Engineer: What is the target?

Analyst: It is a bacterial protein containing a DUF4258 domain. The site spans a helix near its N-terminus, the neighbouring strands and loops, and a helix near its C-terminus, mixing charged side chains with hydrophobic patches.

Engineer: The target sequence is: MRIIYTRHFCEQLEERKRNSPVPLTIELIEDTIKNPDLVMQDPKYSKREWRIKKVAGRCFKVIVEDMGKEIVAITLMFDRTLRRKGLCR

The starting design, an 89-residue minibinder, is: MKEYDDDKVKIVLEKQESLNGEMVWLWVFLKKLNIIIDIMANKNLKDVDFYGDGLNLEDVKEIIKELLKNYPELDEEIREIFKKVLELK

Predicted starting complex, target first:
């Protein structure tokens, strides 16, 4: 499985690293994409998934487009809604 | 690609190919809050949506109103997309 990181993803990653509550390493990102704790279907885009890792009580989410042989990492965030619902305890 | 970057906010407009065709991608990084708002639109700006770190539509609209007020120098294309988000629902 090959992971493609968009320019958008990389720019957001660099900005988020500066004030992240958790170190945003390539290892964390790859582990989230390959071995998520939760996978949820994007509610609006059928070819997008939310890959979620539980990190220090937070929901680290990577949004991907799964193209079969390749996964395109679109964006990343700490999902506060999922955290408030208790999904990342 | 069009970009604005100061000590409080970073705003980036770019075009991106996706499985849903050519998309216009506009993201807003609120640096102090460590919040990213990803705004996506099709080329003709008829279908506009966003991902916003757990923010609801009203939260996003309030942020956009403040940005339009405080950053009158923003590029016309960025301002047009912001206005389309304000028209949602």
């Amino acid at each position: 499985m090959r992971i493609i990181y968009t320019r958008h993803f990389c720019e957001q990653l660099e900005e988020r690293k500066r004030n992240s509550p958790v170190p945003l390493t390539i290892e964390l990102i790859e582990d989230t994409i390959k071995n998520p704790d939760l996978v949820m279907q994007d509610p609006k885009y059928s070819k997008r998934e939310w890959r979620i890792k539980k990190v220090a009580g937070r929901c680290f989410k990577v949004i991907v487009e799964d193209m079969g042989k390749e996964i395109v990492a679109i964006t990343l965030m700490f999902d506060r809604t999922l955290r408030r619902k208790g999904l990342c305890r | 690609m069009k970009e604005y970057d100061d000590d409080k906010v970073k705003i980036v407009l770019e075009k991106q190919e996706s499985l849903n065709g050519e998309m216009v991608w506009l993201w807003v990084f609120l640096k102090k809050l460590n919040i990213i708002i990803d705004i996506m639109a099709n080329k003709n700006l008829k279908d506009v949506d966003f991902y916003g770190d757990g923010l609801n539509l009203e939260d996003v609209k309030e942020i956009i109103k403040e940005l339009l007020k405080n950053y009158p120098e923003l590029d016309e294309e960025i301002r047009e997309i912001f206005k389309k988000v304000l028209e949602l629902k």

How do they meet?

Analyst: The binder's strands supply most contacts. Its Trp25 and Trp27 lie against target His8, its Tyr51 rests on target Ile63 and Met77, and its Lys10 and Asp53 form salt bridges with target Glu15 and Arg16, respectively. Every structure and change in binding here is a prediction, not a measurement.

Engineer: The opening trial puts leucine in place of binder Glu14, which hydrogen-bonds to target His8, and tyrosine in place of Met40, which rests against target Tyr45. What happens?

Analyst: The pair is predicted to be very harmful, and no reliable pose emerges. Losing a polar contact or crowding the interface with a ring could be responsible. The starting design remains the incumbent, the best so far.

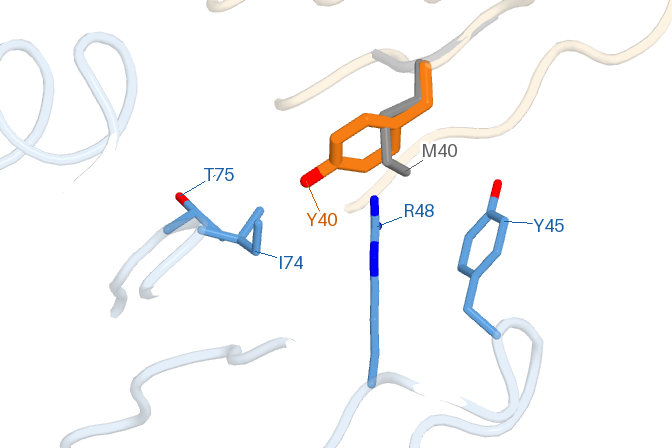
Tyrosine in place of binder Met40, overlaid on the earlier pose near target Tyr45, Arg48, Ile74 and Thr75, with the old side chain gray, the new one orange and target residues blue. Only one of the repeated predictions is pictured each time, with dashes for its possible hydrogen bonds; the text counts only contacts that most of the models share.

Engineer: What about isoleucine in place of binder Ser18, a loop residue that grazes target Arg48 and Glu65?

Analyst: Predicted affinity is higher, and this becomes the incumbent. Ile18 packs against target Ile74, so a branched hydrophobic side chain probably covers that greasy surface better than serine does. Binder Gln16 also picks up contacts with target Thr6 and the His8 backbone.

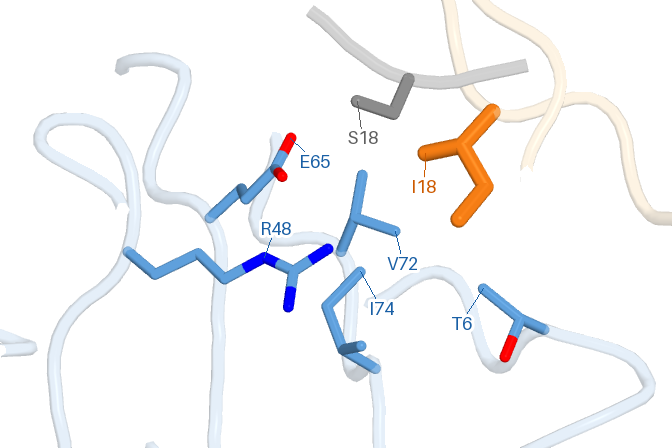
Isoleucine in place of binder Ser18, with target Thr6, Arg48, Glu65, Val72 and Ile74.

Engineer: Take serine in place of Asn20, in the same binder loop, and glutamate in place of Asp59, in its helix. Neither old residue has a lasting target contact.

Analyst: The predicted effect is positive, and both carry forward. Ser20 hydrogen-bonds to target Glu65, while Glu59 still makes no stable contact. A hydroxyl meeting a carboxylate is the likelier explanation, though the substitutions are not separated.

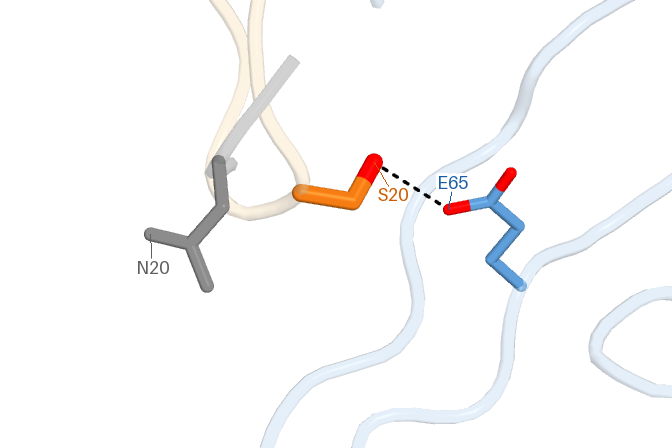
Serine in place of binder Asn20, with target Glu65.

Engineer: Now the binder has glutamate in place of Gln16 and threonine in place of Asp49, both on strands. Gln16 packs against target Thr6 and Arg7 and hydrogen-bonds to the Arg7 backbone. Asp49 pairs with target Lys44 but lies near target Asp42.

Analyst: Together they are predicted to strengthen binding greatly, giving a new incumbent. Glu16 keeps the old contacts and adds a hydrogen bond to the target's His8 backbone. Thr49 gives up the salt bridge, escapes the like charge and rests on target Tyr45. Binder Glu14 also gains a salt bridge with target Arg7. Better backbone bonding or less repulsion could explain the gain.

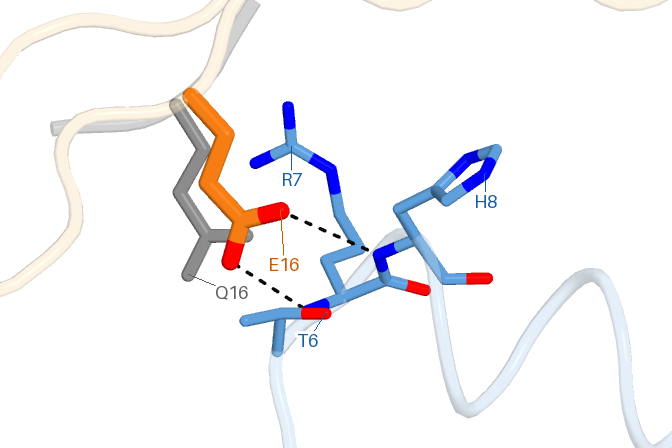
Glutamate in place of binder Gln16, with target Thr6, Arg7 and His8.

Engineer: How about tyrosine in place of binder Ile36 and tryptophan in place of Tyr51? Ile36 lies along target Gln12, Glu15 and Arg16, while Tyr51 hydrogen-bonds to target Asp42 and covers Ile63 and Met77.

Analyst: That design is much less likely to bind, by the model, and is set aside. Tyr36 hydrogen-bonds to target Glu15 and Asn19 but leaves Gln12. Trp51 reaches target Trp50 but loses the bond to Asp42. The bulkier pair may shift the binder, since its salt bridge to target Arg7 disappears too.

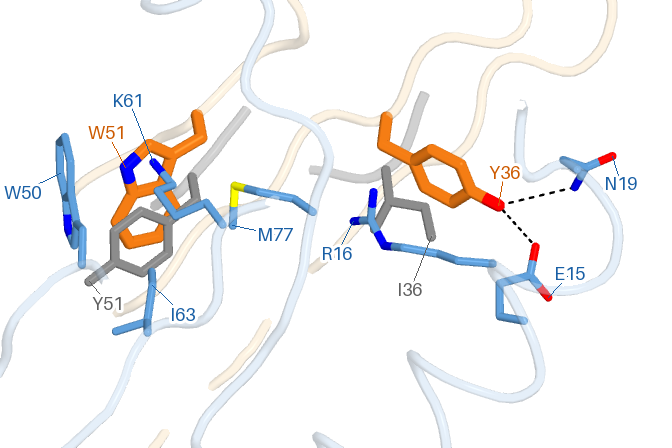
Tryptophan in place of binder Tyr51 and tyrosine in place of Ile36, with target Glu15, Arg16, Asn19, Trp50, Ile63 and Met77.

Engineer: Consider alanine in place of binder Glu16, which holds the target's Thr6 to His8 stretch, and serine in place of Gly54, a loop residue whose backbone hydrogen-bonds to target Arg84.

Analyst: Predicted affinity is far lower, so the incumbent stands. Ala16 makes no lasting contact, and Ser54 touches target Arg80 instead of Arg84. Alanine is probably too short, and the loop may need glycine's flexibility. Either could account for the loss.

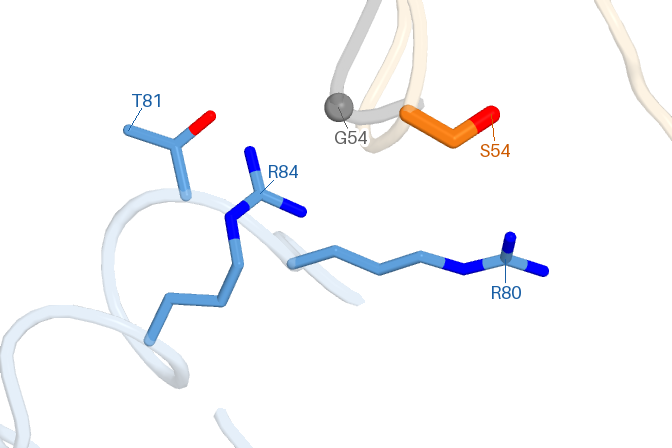
Serine in place of binder Gly54, with target Arg80, Thr81 and Arg84.

Engineer: With those same contacts at stake, what about lysine in place of binder Glu16 and glutamine in place of Gly54?

Analyst: The predicted effect is strongly negative, with no dependable pose, and neither is kept. Lysine would bring positive charge beside target Arg7 and would lack an oxygen to accept backbone hydrogen bonds, but the loop substitution may also matter.

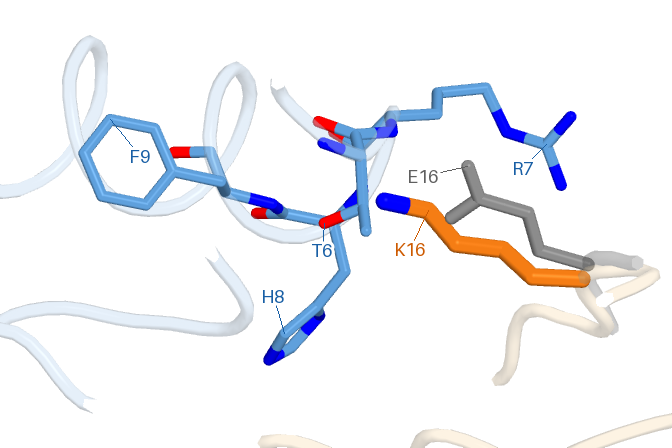
Lysine in place of binder Glu16, overlaid on the earlier pose near target Thr6, Arg7, His8 and Phe9.

Engineer: Another trial has isoleucine in place of binder Lys15, whose backbone hydrogen-bonds to target Arg7, and alanine in place of Ile18, which now leans on target Thr6.

Analyst: This is predicted to weaken binding sharply, and the incumbent stays. Neither new residue holds a target contact, and binder Leu19 slips off target Ile4 and Glu70. The strand and its following loop seem to loosen together, through lost packing, altered strand geometry or both.

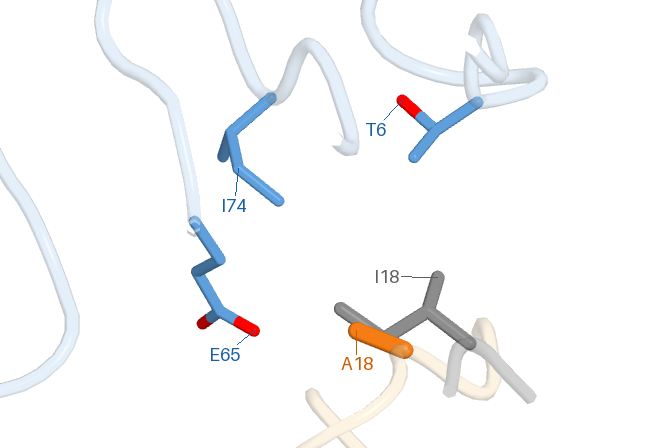
Alanine in place of binder Ile18, with target Thr6, Glu65 and Ile74.

Engineer: Suppose the binder has serine in place of Glu16, at target Thr6 to His8, and tyrosine in place of Met40, which now lies against target Ile74 and Thr75.

Analyst: The pair is predicted to be severely harmful and is dropped. The model cannot place the binder with confidence. Serine may fall short of the target backbone, and tyrosine may not fit where flexible methionine does. Both appearances of Tyr40 come with another substitution, so its own effect is uncertain.

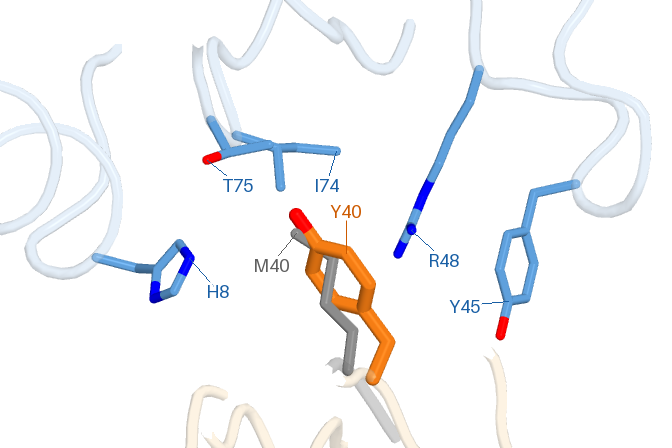
Tyrosine in place of binder Met40, with target His8, Tyr45, Arg48, Ile74 and Thr75.

Engineer: And phenylalanine in place of binder Val48, with alanine in place of Gly54? These loop residues hydrogen-bond through their backbones to target Lys44 and Arg84, respectively.

Analyst: Predicted affinity is lower, so neither carries forward. Phe48 keeps its backbone bond, whereas Ala54 loses its own and only brushes target Arg80. That fits a preference for glycine, although no trial changes it alone.

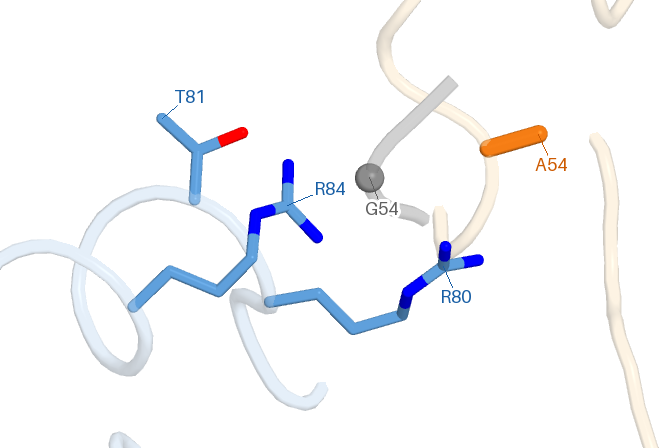
Alanine in place of binder Gly54, with target Arg80, Thr81 and Arg84.

Engineer: What follows from alanine in place of binder Met1, which skims target Glu11, and aspartate in place of Glu16, the partner of target Thr6 to His8?

Analyst: The variant is far less likely to bind, by the model, and no trustworthy pose appears. The incumbent stays. Aspartate keeps the charge but is one carbon shorter, which suggests that reach matters, though Ala1 may contribute.

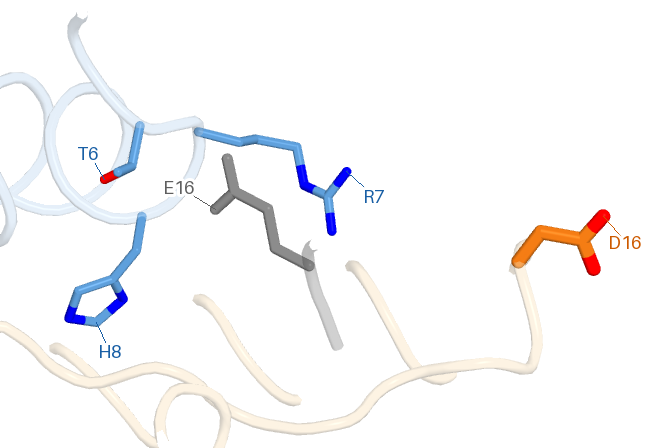
Aspartate in place of binder Glu16, overlaid on the earlier pose near target Thr6, Arg7 and His8.

Engineer: Take phenylalanine in place of binder Leu19 and glutamate in place of Leu33, both in loops. Leu19 sits against target Ile4, Met67, Glu70 and Val72, while Leu33 hardly reaches target Arg80.

Analyst: The predicted effect is negative, and both are set aside. Phe19 touches the same residues as leucine, and Glu33 has no stable partner. The contacts do not explain the decline.

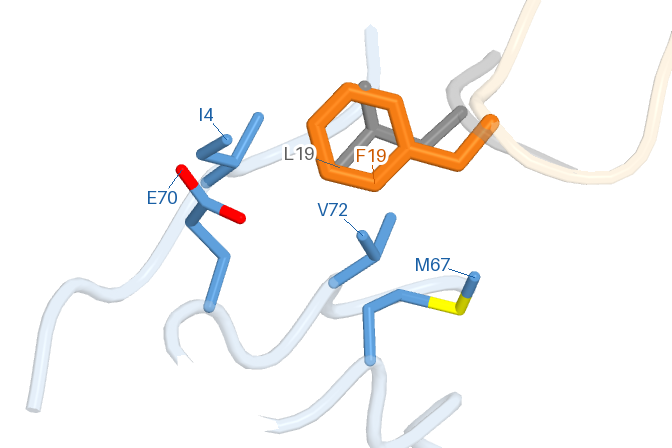
Phenylalanine in place of binder Leu19, with target Ile4, Met67, Glu70 and Val72.

Engineer: What about just methionine in place of binder Trp27, a strand residue covering target His8, Gln12 and Glu15?

Analyst: That is predicted to be very harmful, leaving no reliable pose, so tryptophan stays. Its broad, rigid ring probably spans this helix face as a thin, flexible chain cannot. It may also support the binder's own sheet.

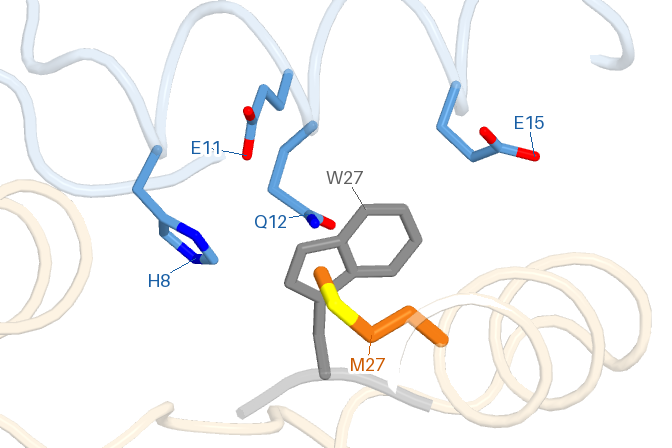
Methionine in place of binder Trp27, overlaid on the earlier pose near target His8, Glu11, Gln12 and Glu15.

Engineer: Now the binder has aspartate in place of Glu14, which pairs with target Arg7 near Glu11, and proline in place of Leu19, on the patch formed by target Ile4, Met67, Glu70 and Val72.

Analyst: These are predicted to be helpful, and the variant becomes the incumbent. Asp14 keeps both the salt bridge and the nearby like charge. Pro19 retains only target Met67 and Val72, while binder Thr49 trades target Tyr45 for a hydrogen bond to Arg48. Proline may stiffen the loop in a useful shape, but neither substitution is isolated.

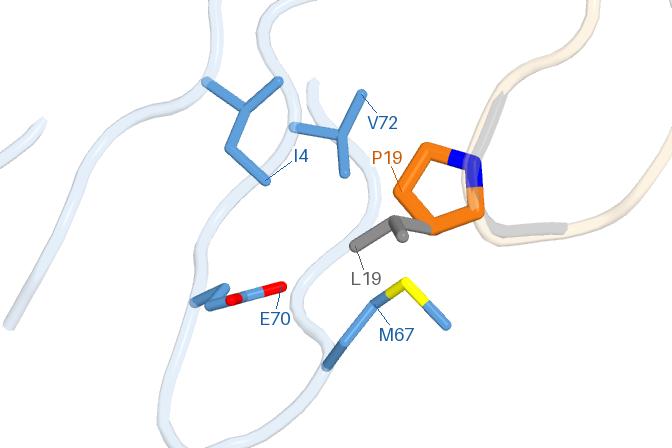
Proline in place of binder Leu19, with target Ile4, Met67, Glu70 and Val72.

Engineer: How does arginine in place of binder Glu16 fare alone? The glutamate still packs on target Thr6 and Arg7 and bonds to the Arg7 and His8 backbone.

Analyst: Predicted affinity falls steeply, with no credible pose, and the incumbent holds. A long, positive hydrogen-bond donor probably suits neither the backbone NH groups nor the neighbouring target Arg7.

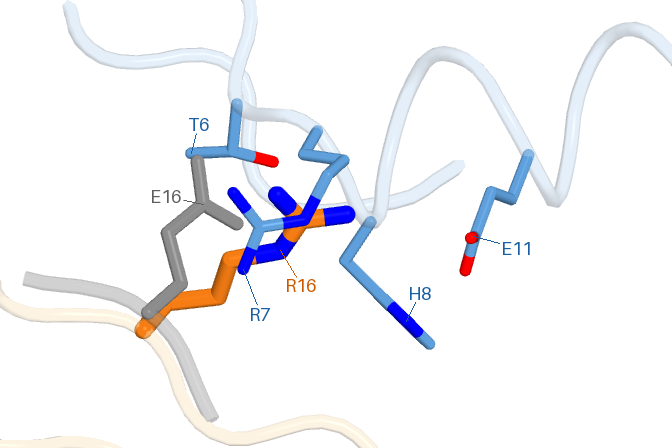
Arginine in place of binder Glu16, overlaid on the earlier pose near target Thr6, Arg7, His8 and Glu11.

Engineer: On this incumbent, what about methionine in place of binder Trp27, which still covers target His8, Gln12 and Glu15?

Analyst: Again it is predicted to weaken binding greatly, the pose is unresolved, and tryptophan stays. The apparent need for the ring persists in both backgrounds.

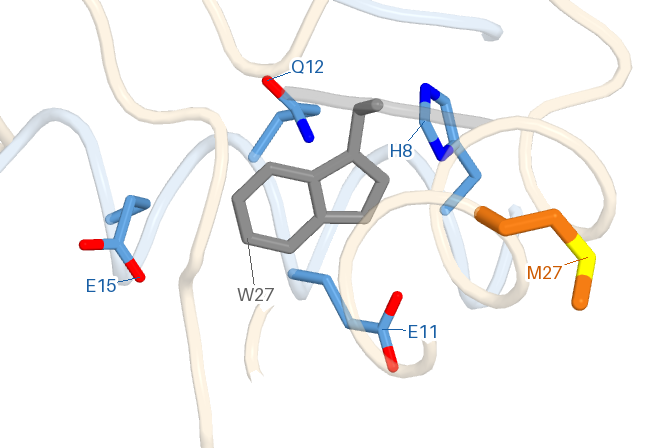
Methionine in place of binder Trp27, overlaid on the incumbent's pose near target His8, Glu11, Gln12 and Glu15.

Engineer: And glutamine in place of binder Glu16, with its contacts at target Thr6 to His8?

Analyst: It is predicted to be harmless but no real gain, so glutamate stays. Gln16 keeps the packing and the bond to the target's Arg7 backbone, losing the one to His8. Length and a hydrogen-bond acceptor thus seem more important than negative charge. This hints that Thr49 contributed much of the earlier large gain, although the background has since changed.

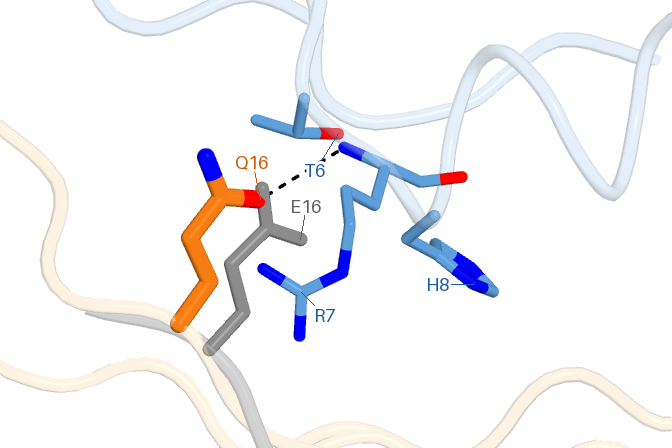
Glutamine in place of binder Glu16, with target Thr6, Arg7 and His8.

Engineer: Which design is best overall?

Analyst: The incumbent, carrying Asp14, Glu16, Ile18, Pro19, Ser20, Thr49 and Glu59. Its predicted affinity is far higher than the starting design's, and its interface is modelled confidently.

Its sequence is: MKEYDDDKVKIVLDKEEIPSGEMVWLWVFLKKLNIIIDIMANKNLKDVTFYGDGLNLEEVKEIIKELLKNYPELDEEIREIFKKVLELK

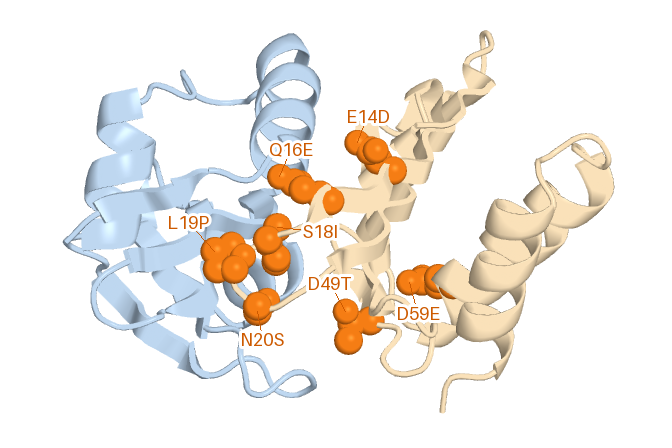
The whole final complex, with the target pale blue, the binder pale orange and side chains that differ from the start as orange spheres.

Engineer: So what does this target want from a binder?

Analyst: The clearest predicted preferences are tryptophan at binder position 27, across the target's first helix, glutamate or glutamine at 16, against the target backbone around Arg7, and isoleucine rather than serine at 18.

From combined substitutions, the predictions also favor an acid at binder position 14 for target Arg7, proline at 19 over target Met67 and Val72, serine at 20 for target Glu65, and neutral threonine at 49 near target Asp42. They favor keeping the binder's Lys15, Ile36, Met40, Tyr51 and Gly54. Untested but present in the final interface are its Lys10, Trp25, Asp38 and Asp53.

The predictions argue against losing the ring at binder position 27 or placing arginine at 16. More tentatively, they discourage lysine or short side chains at 16, bulkier aromatics at 19, 36, 40 and 51, and any side chain at 54.